# Minibinder changes against an alphaproteobacterial acyl carrier protein

The target is an acyl carrier protein from Alphaproteobacteria.

Target sequence: MSTPHKRAMEAVLEAADLDIKVALEERGITDKHSEEADDTILDVAILHAWRIFVRINEAQGLTVDPGLFVDLASELAEDMAEDREQ

Starting binder: MSKKEKFKKEAKRLKKRLKKLKDEMAEDVPVKPKKKSKEYKKAFKKAAKEAKKLVKEVVEVKDDYSPAYKFAMEFIKYIVAIALIMLELYKKKQ

Co-folded model of the target and the binder:
Amino acid sequence: MSTPHKRAMEAVLEAADLDIKVALEERGITDKHSEEADDTILDVAILHAWRIFVRINEAQGLTVDPGLFVDLASELAEDMAEDREQ
Amino acid sequence: MSKKEKFKKEAKRLKKRLKKLKDEMAEDVPVKPKKKSKEYKKAFKKAAKEAKKLVKEVVEVKDDYSPAYKFAMEFIKYIVAIALIMLELYKKKQ
């Protein structure tokens, strides 16, 4: 994989981290380990990932189905949990 | 609770949030897709296997957030890596 891909991923992660902090502040959540915080963090991550996914598919001339994304992302999340043993 | 059990818990939580956010995701895309593609799903899954290498190269954001935060960041890493791999494969076919 090229260095530009790594830089792009790092930039996206930094933007997501900021969005999470802003969302927590806007919702008045001070306990970063609360259930409210966890839900907010995952919501931000999902919408952030979705918007990137849409943009990449638009570059290919494709319109994406939210249902397809939900299915693929759900399967990915399960695979991630099973692989994290490493 | 073990680390494996925590990640499985977060995967279930993320899946629930995905379903709840589906309508909001539809608001971001005004044009409905034509149909699902078996070929697209295969490409996505192939890219996911390849993405594992790239995900390992990216330095983790170090914060004192919950396991949900770590799972969320890992999820984003995978989605971005998959998207970039699929885009490169698309460009090579053109």

The structures and the effect of every change are inferred from computed predictions, and none is measured.

## Hydrophobic contacts and their borders

V31M + L54Y + I79L ranks about level with the starting design, which remains the template. Binder Leu79 keeps the isoleucine's contacts with target Ala49 and Leu76 and adds Phe69. Binder Met31 only grazes target Thr63, and Tyr54 retains target Met1 but loses His5 and Met9. Small gains and losses may be cancelling.

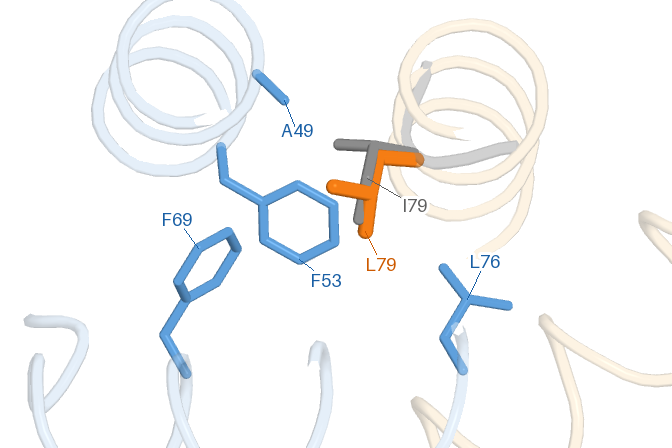
I79L beside target Ala49, Phe53, Phe69 and Leu76, with the old side chain gray, the new one orange and the target's residues blue. Each close-up shows one of several predicted models, with close polar atoms joined by dashes; a bond that most other predictions lack is treated as absent in the text.

With V58L + D63Q, predicted binding is essentially unchanged, and the template stays. Leucine at binder position 58 rests against target Met9 as valine does, so its extra carbon finds no new partner. Neither residue at binder position 63 makes lasting contact with the target.

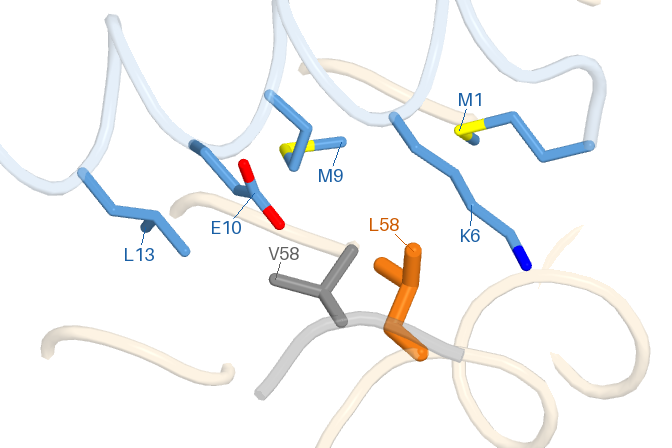
V58L near target Lys6, Met9 and Leu13.

P33R + Y69I + F71Y also makes no appreciable difference to the ranking and is not kept. Binder Arg33 gives up the proline's contact with target Asp65. Binder Ile69 still meets target Ile41, but loses Ile20 and the hydrogen bond to Asp17. Possibly in compensation, binder Tyr65 picks up that bond, and the new Tyr71 hydrogen-bonds to the backbone of target Ala77.

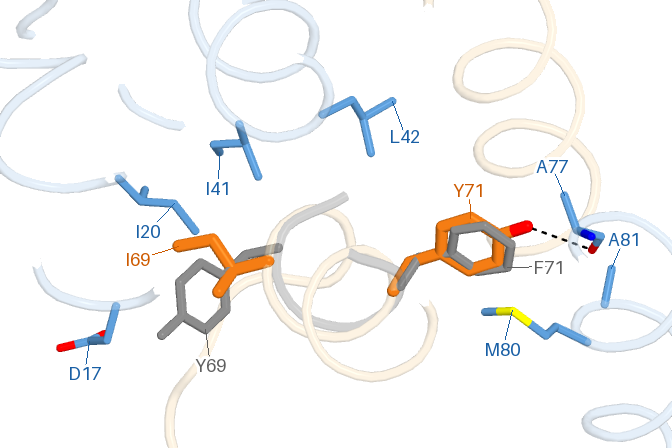
F71Y and Y69I among target Asp17, Ile20, Ile41, Ala77 and Met80.

## The patch around target Phe53 and Leu68

Y40V + K41E is predicted to improve binding and becomes the template. In the binder's second helix, Tyr40 lies against target Phe53, Asn57, Leu68 and Leu72, with a hydrogen bond to Asn57. Valine gives up that bond and Leu72 but gains Leu62 and Val64, which suggests that a compact, branched side chain nests better in this largely nonpolar patch. Binder Glu41 keeps the lysine's contact with target Leu68 and loses Leu72. The share of each change in the gain is unknown.

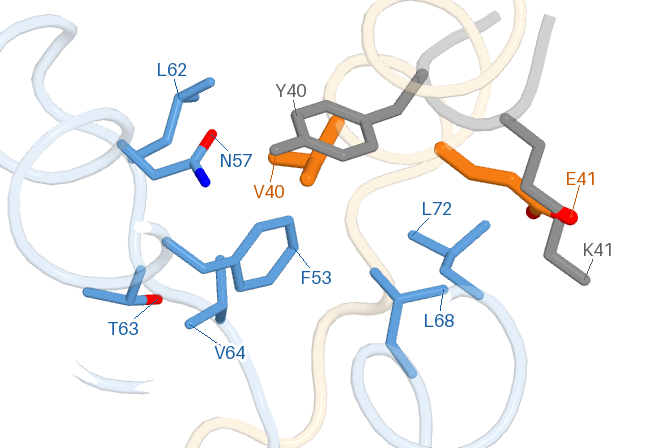
Y40V and K41E with target Phe53, Asn57, Leu62, Val64, Leu68 and Leu72.

S2R + K4D + V40I ranks on a par with the new template and does not replace it. Binder Ile40 touches the same target residues as valine, so the patch seems to accept either. At the binder's N-terminus, Arg2 loses target Gln86, and Asp4 loses a hydrogen bond to the backbone of target Glu82, without a net cost.

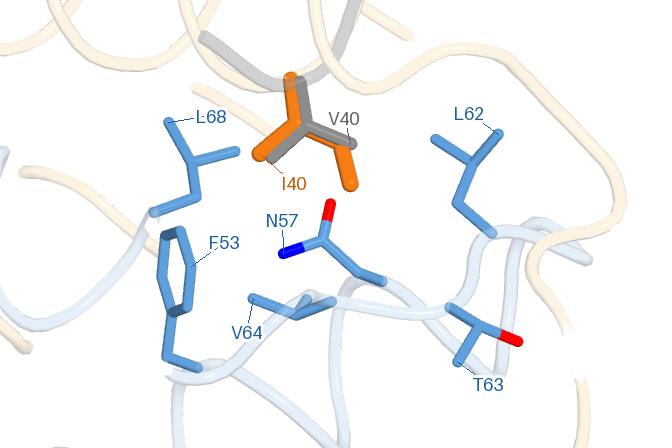
V40I among target Phe53, Asn57, Leu62, Val64 and Leu68.

## Target Met9 and Ile56

V58I + A83N leaves the modelled interface about as good as before, so neither change is adopted here. Binder Ile58 adds target Met1 to its contact with Met9. In the binder's third helix, Asn83 reaches target Ile52 as well as the alanine's partner, Ile56. The added contacts bring no evident benefit.

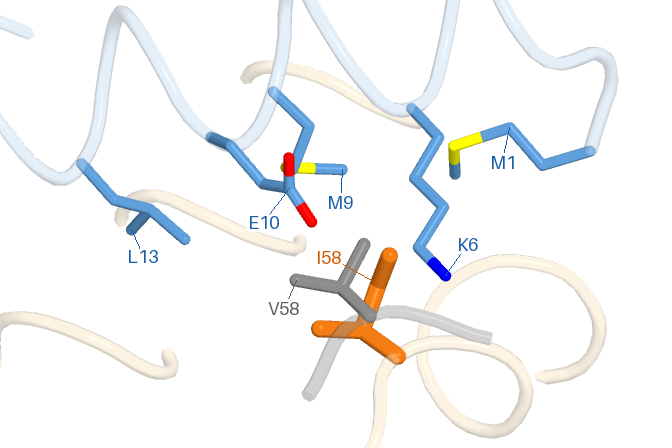
V58I near target Met1, Lys6 and Met9.

## The acidic stretch and the nonpolar core

R17Y + K77L + L87F is predicted to bind far worse and is dropped. Arg17, in the binder's first helix, forms salt bridges with target Asp39 and Asp43. Tyrosine hydrogen-bonds to Asp39 and touches Leu42, but no longer engages Asp43. Binder Leu77 keeps target Met9 and Leu13, while Phe87 adds target Ala59 to Ile56. The lost bridges are a plausible cost, although removing the charge at 77 or adding bulk at 87 could also matter.

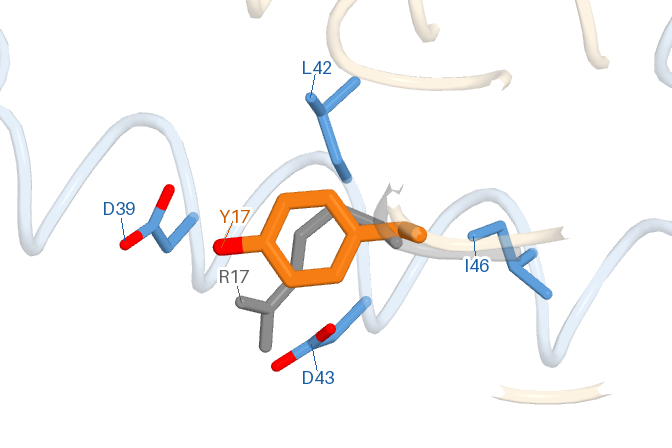
R17Y facing target Asp39, Leu42 and Asp43.

The modelled interface deteriorates sharply with A68E + F75Q + M86G, and the template stands. Binder Phe75 sits among target Ala45, Ala49, Ala73, Leu76 and Met80. Glutamine hydrogen-bonds to the Ala73 backbone but loses Ala45 and Ala49, leaving a polar group in a hydrophobic site. Binder Glu68 brings a negative charge close to target Asp38, and Gly86 removes light contacts while probably destabilizing its helix. Any of the three could contribute.

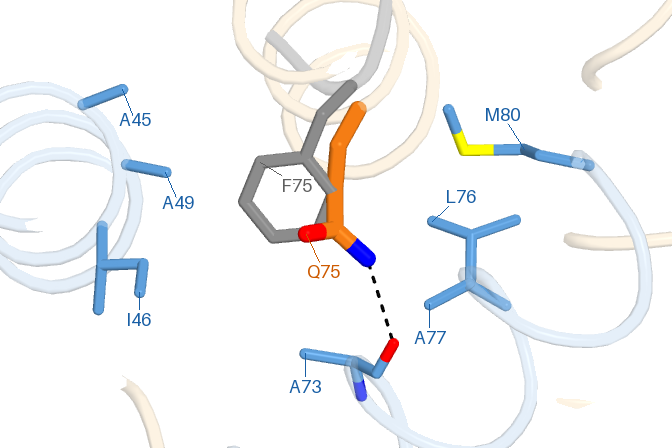
F75Q surrounded by target Ala45, Ala49, Ala73, Leu76 and Met80.

K3R + R17A + E24N ranks worse and is set aside. Binder Ala17 forms neither of the arginine's salt bridges and merely brushes target Asp43 and Ile46. Binder Arg3 moves away from target Arg84, and Asn24 loses an already faint contact with target Leu47. Leaving the two target aspartates without a partner at position 17 is the likeliest cause, though it is not tested alone.

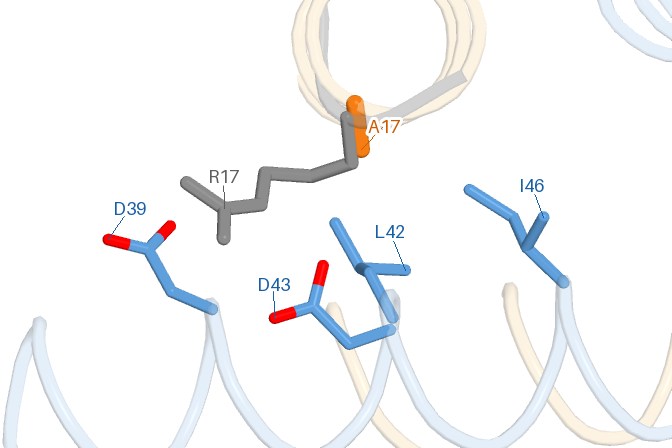
R17A opposite target Asp39, Asp43 and Ile46.

## Around target Arg51 and Ile52

D28E + A83N is predicted to bind about as well as the template, which is retained. The longer binder Glu28 forms a salt bridge with target Arg51, where the aspartate only skims Trp50. Binder Asn83 again spans target Ile52 and Ile56. Even a well-matched charge pair need not help, perhaps because pairing replaces favorable contacts with water.

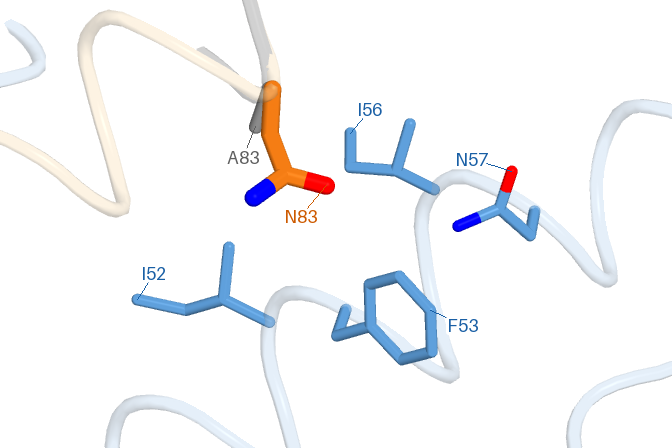
A83N beside target Ile52, Phe53, Ile56 and Asn57.

## The binder's first helix and the target's charges

For K3Q + R17H + V29W the ranking holds steady, and the changes are not carried forward. Binder His17 replaces the salt bridges with hydrogen bonds to both target Asp39 and Asp43, and also touches Leu42 and Ile46. Tyrosine and alanine do not bond to both, so engaging the pair may matter more than a full positive charge. The companions could be masking a cost, however: binder Gln3 makes a backbone hydrogen bond with target Gln86, and Trp29 adds target Pro66 to Trp50.

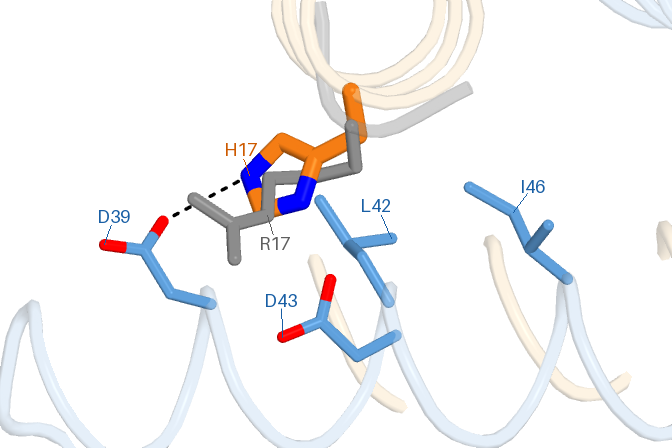
R17H with target Asp39, Leu42, Asp43 and Ile46.

F7K + P67D neither improves nor impairs predicted binding, so the template continues. Binder Lys7 keeps the phenylalanine's contact with target Ala81 and loses Arg84. Binder position 67 stays clear of the target either way. The aromatic ring at 7 appears dispensable.

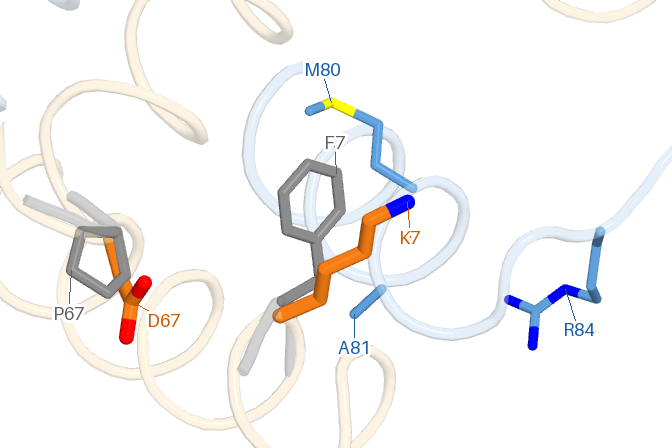
F7K near target Met80, Ala81 and Arg84.

R13N + L87V ranks much the same as the template and is not taken up. Binder Arg13 lies along target Asp38 and Leu42 and forms a salt bridge with Asp39, whereas asparagine retains only a slight touch on Leu42. Binder Val87 still meets target Ile56. Losing this bridge seems affordable, possibly because binder Arg17 still pairs with Asp39.

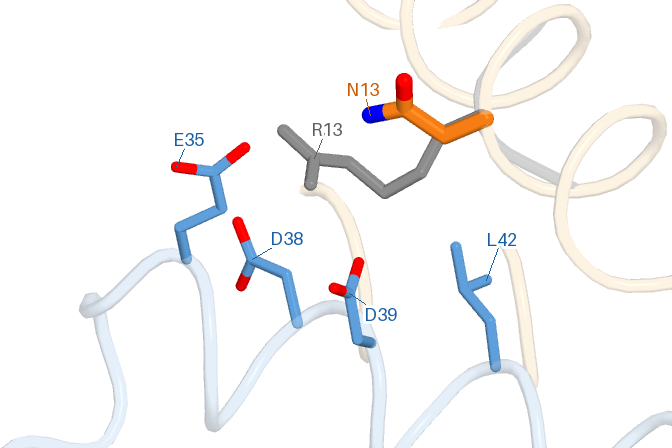
R13N opposite target Asp38, Asp39 and Leu42.

## Target Arg84 and the surface around Ala45

K3E + I76L + A83N is predicted to bind better, and all three changes enter the template. Binder Lys3 sits near the like charge of target Arg84, and glutamate turns that repulsion into a salt bridge. In the binder's third helix, Leu76 keeps target Ala45 and trades Leu13 for His48 and Ala49, perhaps because branching farther from the backbone fits this surface better. Binder Asn83 touches target Ile52 and Ile56, as in two variants that brought no gain. That points toward K3E, I76L or both, without separating them.

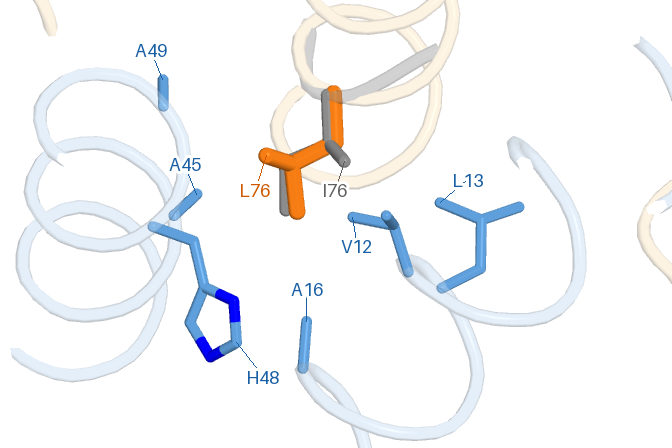
I76L among target Leu13, Ala45, His48 and Ala49.

F7Y + A68Y is predicted to impair binding and is discarded. Binder Tyr7 keeps target Ala81 and Arg84 but loses Met80, and the nearby salt bridge from binder Glu3 to target Arg84 disappears. Binder Tyr68 touches target Leu42 as well as Asp38. Both variants that enlarge Ala68 rank lower, hinting at limited room there, although each includes other changes.

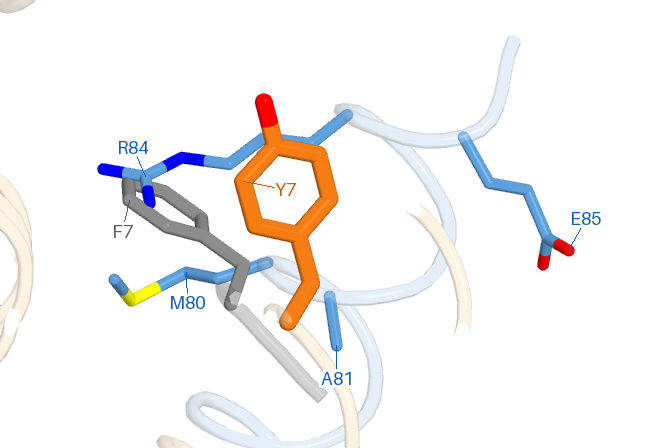
F7Y beside target Met80, Ala81, Arg84 and Glu85.

## The binder's second helix and the loop before it

K36I + F44L + M86Q ranks far worse, leaving the template in place. Binder Ile36 still touches target Leu68 but cannot form the lysine's salt bridge to Asp71. Binder Leu44 loses both of the phenylalanine's partners, target Phe53 and Leu72, presumably for lack of reach. Binder Gln86 gains a hydrogen bond to target Gln60, which does not rescue the variant. The lost bridge and the lost aromatic contacts are both credible causes.

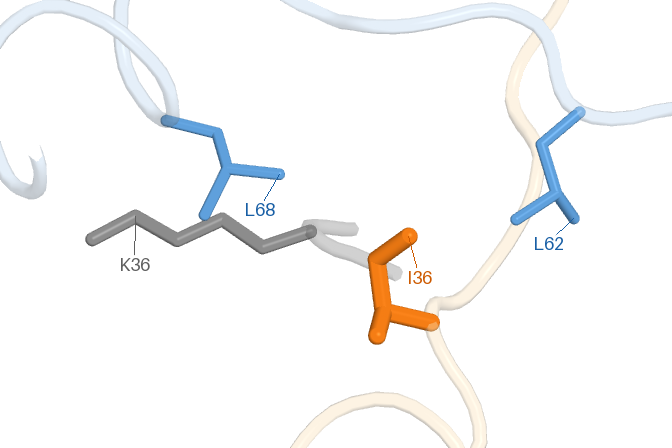
K36I near target Leu62 and Leu68, with the old binder laid onto the new pose.

With K36T + V40H + F71V, predicted binding is much worse, and the changes are rejected. Of the valine's partners, binder His40 keeps only target Leu62, losing Phe53, Asn57, Val64 and Leu68. A polar ring seems a poor match for a patch that takes valine or isoleucine. Binder Thr36 also lacks the bridge to target Asp71, and Val71 loses target Ala77 and scarcely reaches Met80. The decline cannot be assigned to one change.

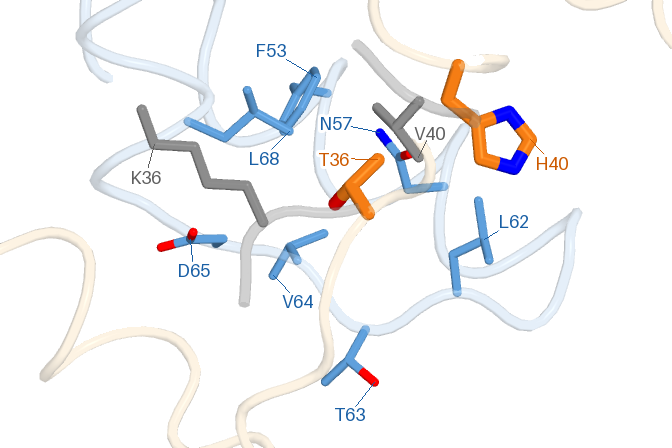
V40H and K36T with target Phe53, Asn57, Leu62, Val64 and Leu68.

## What the target wants from a binder

The best design carries K3E + Y40V + K41E + I76L + A83N. It ranks far better than the start, and its interface is predicted with confidence.

Final binder: MSEKEKFKKEAKRLKKRLKKLKDEMAEDVPVKPKKKSKEVEKAFKKAAKEAKKLVKEVVEVKDDYSPAYKFAMEFLKYIVAINLIMLELYKKKQ

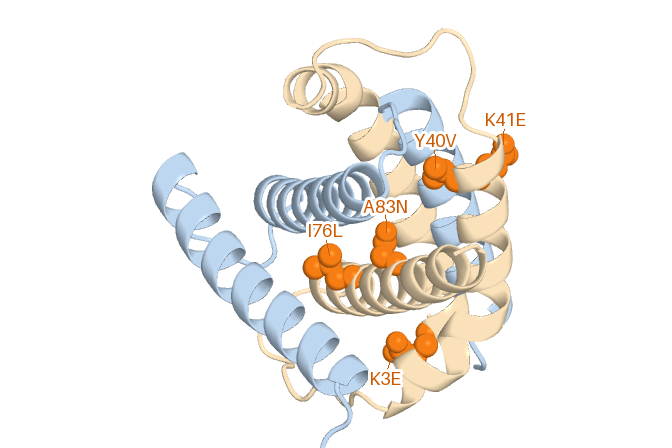
The whole final complex, with the target pale blue, the binder pale orange and the side chains that differ from the start as orange spheres.

The predictions favor close hydrophobic fit, with the caution that every variant combines changes. Binder position 40 suits valine or isoleucine against target Phe53, Leu62, Val64 and Leu68, and Glu41 accompanies both. Leucine suits binder position 76, beside target Ala45 and Ala49. Aromatic residues are worth keeping at binder positions 44, 71 and 75, facing target Phe53 and Leu72, Ala77 and Met80, and Ala49 and Leu76, respectively. Binder Leu14, Leu18 and Met25 also line the interface but are untested.

Among polar contacts, the predictions favor arginine, or possibly histidine, at binder position 17 to engage both target Asp39 and Asp43. They also favor glutamate at 3 opposite target Arg84 and lysine at 36 opposite target Asp71. Binder positions 13, 28 and 58 appear more forgiving.

The changes to avoid are those seen in lower-ranked variants: polar residues at binder positions 40 and 75, smaller ones at 44 and 71, bulk or negative charge at 68, and any that leave the target's Asp43 or Asp71 without its partner. Replacing binder Met86 also calls for caution, since both variants that do so are predicted to bind far worse.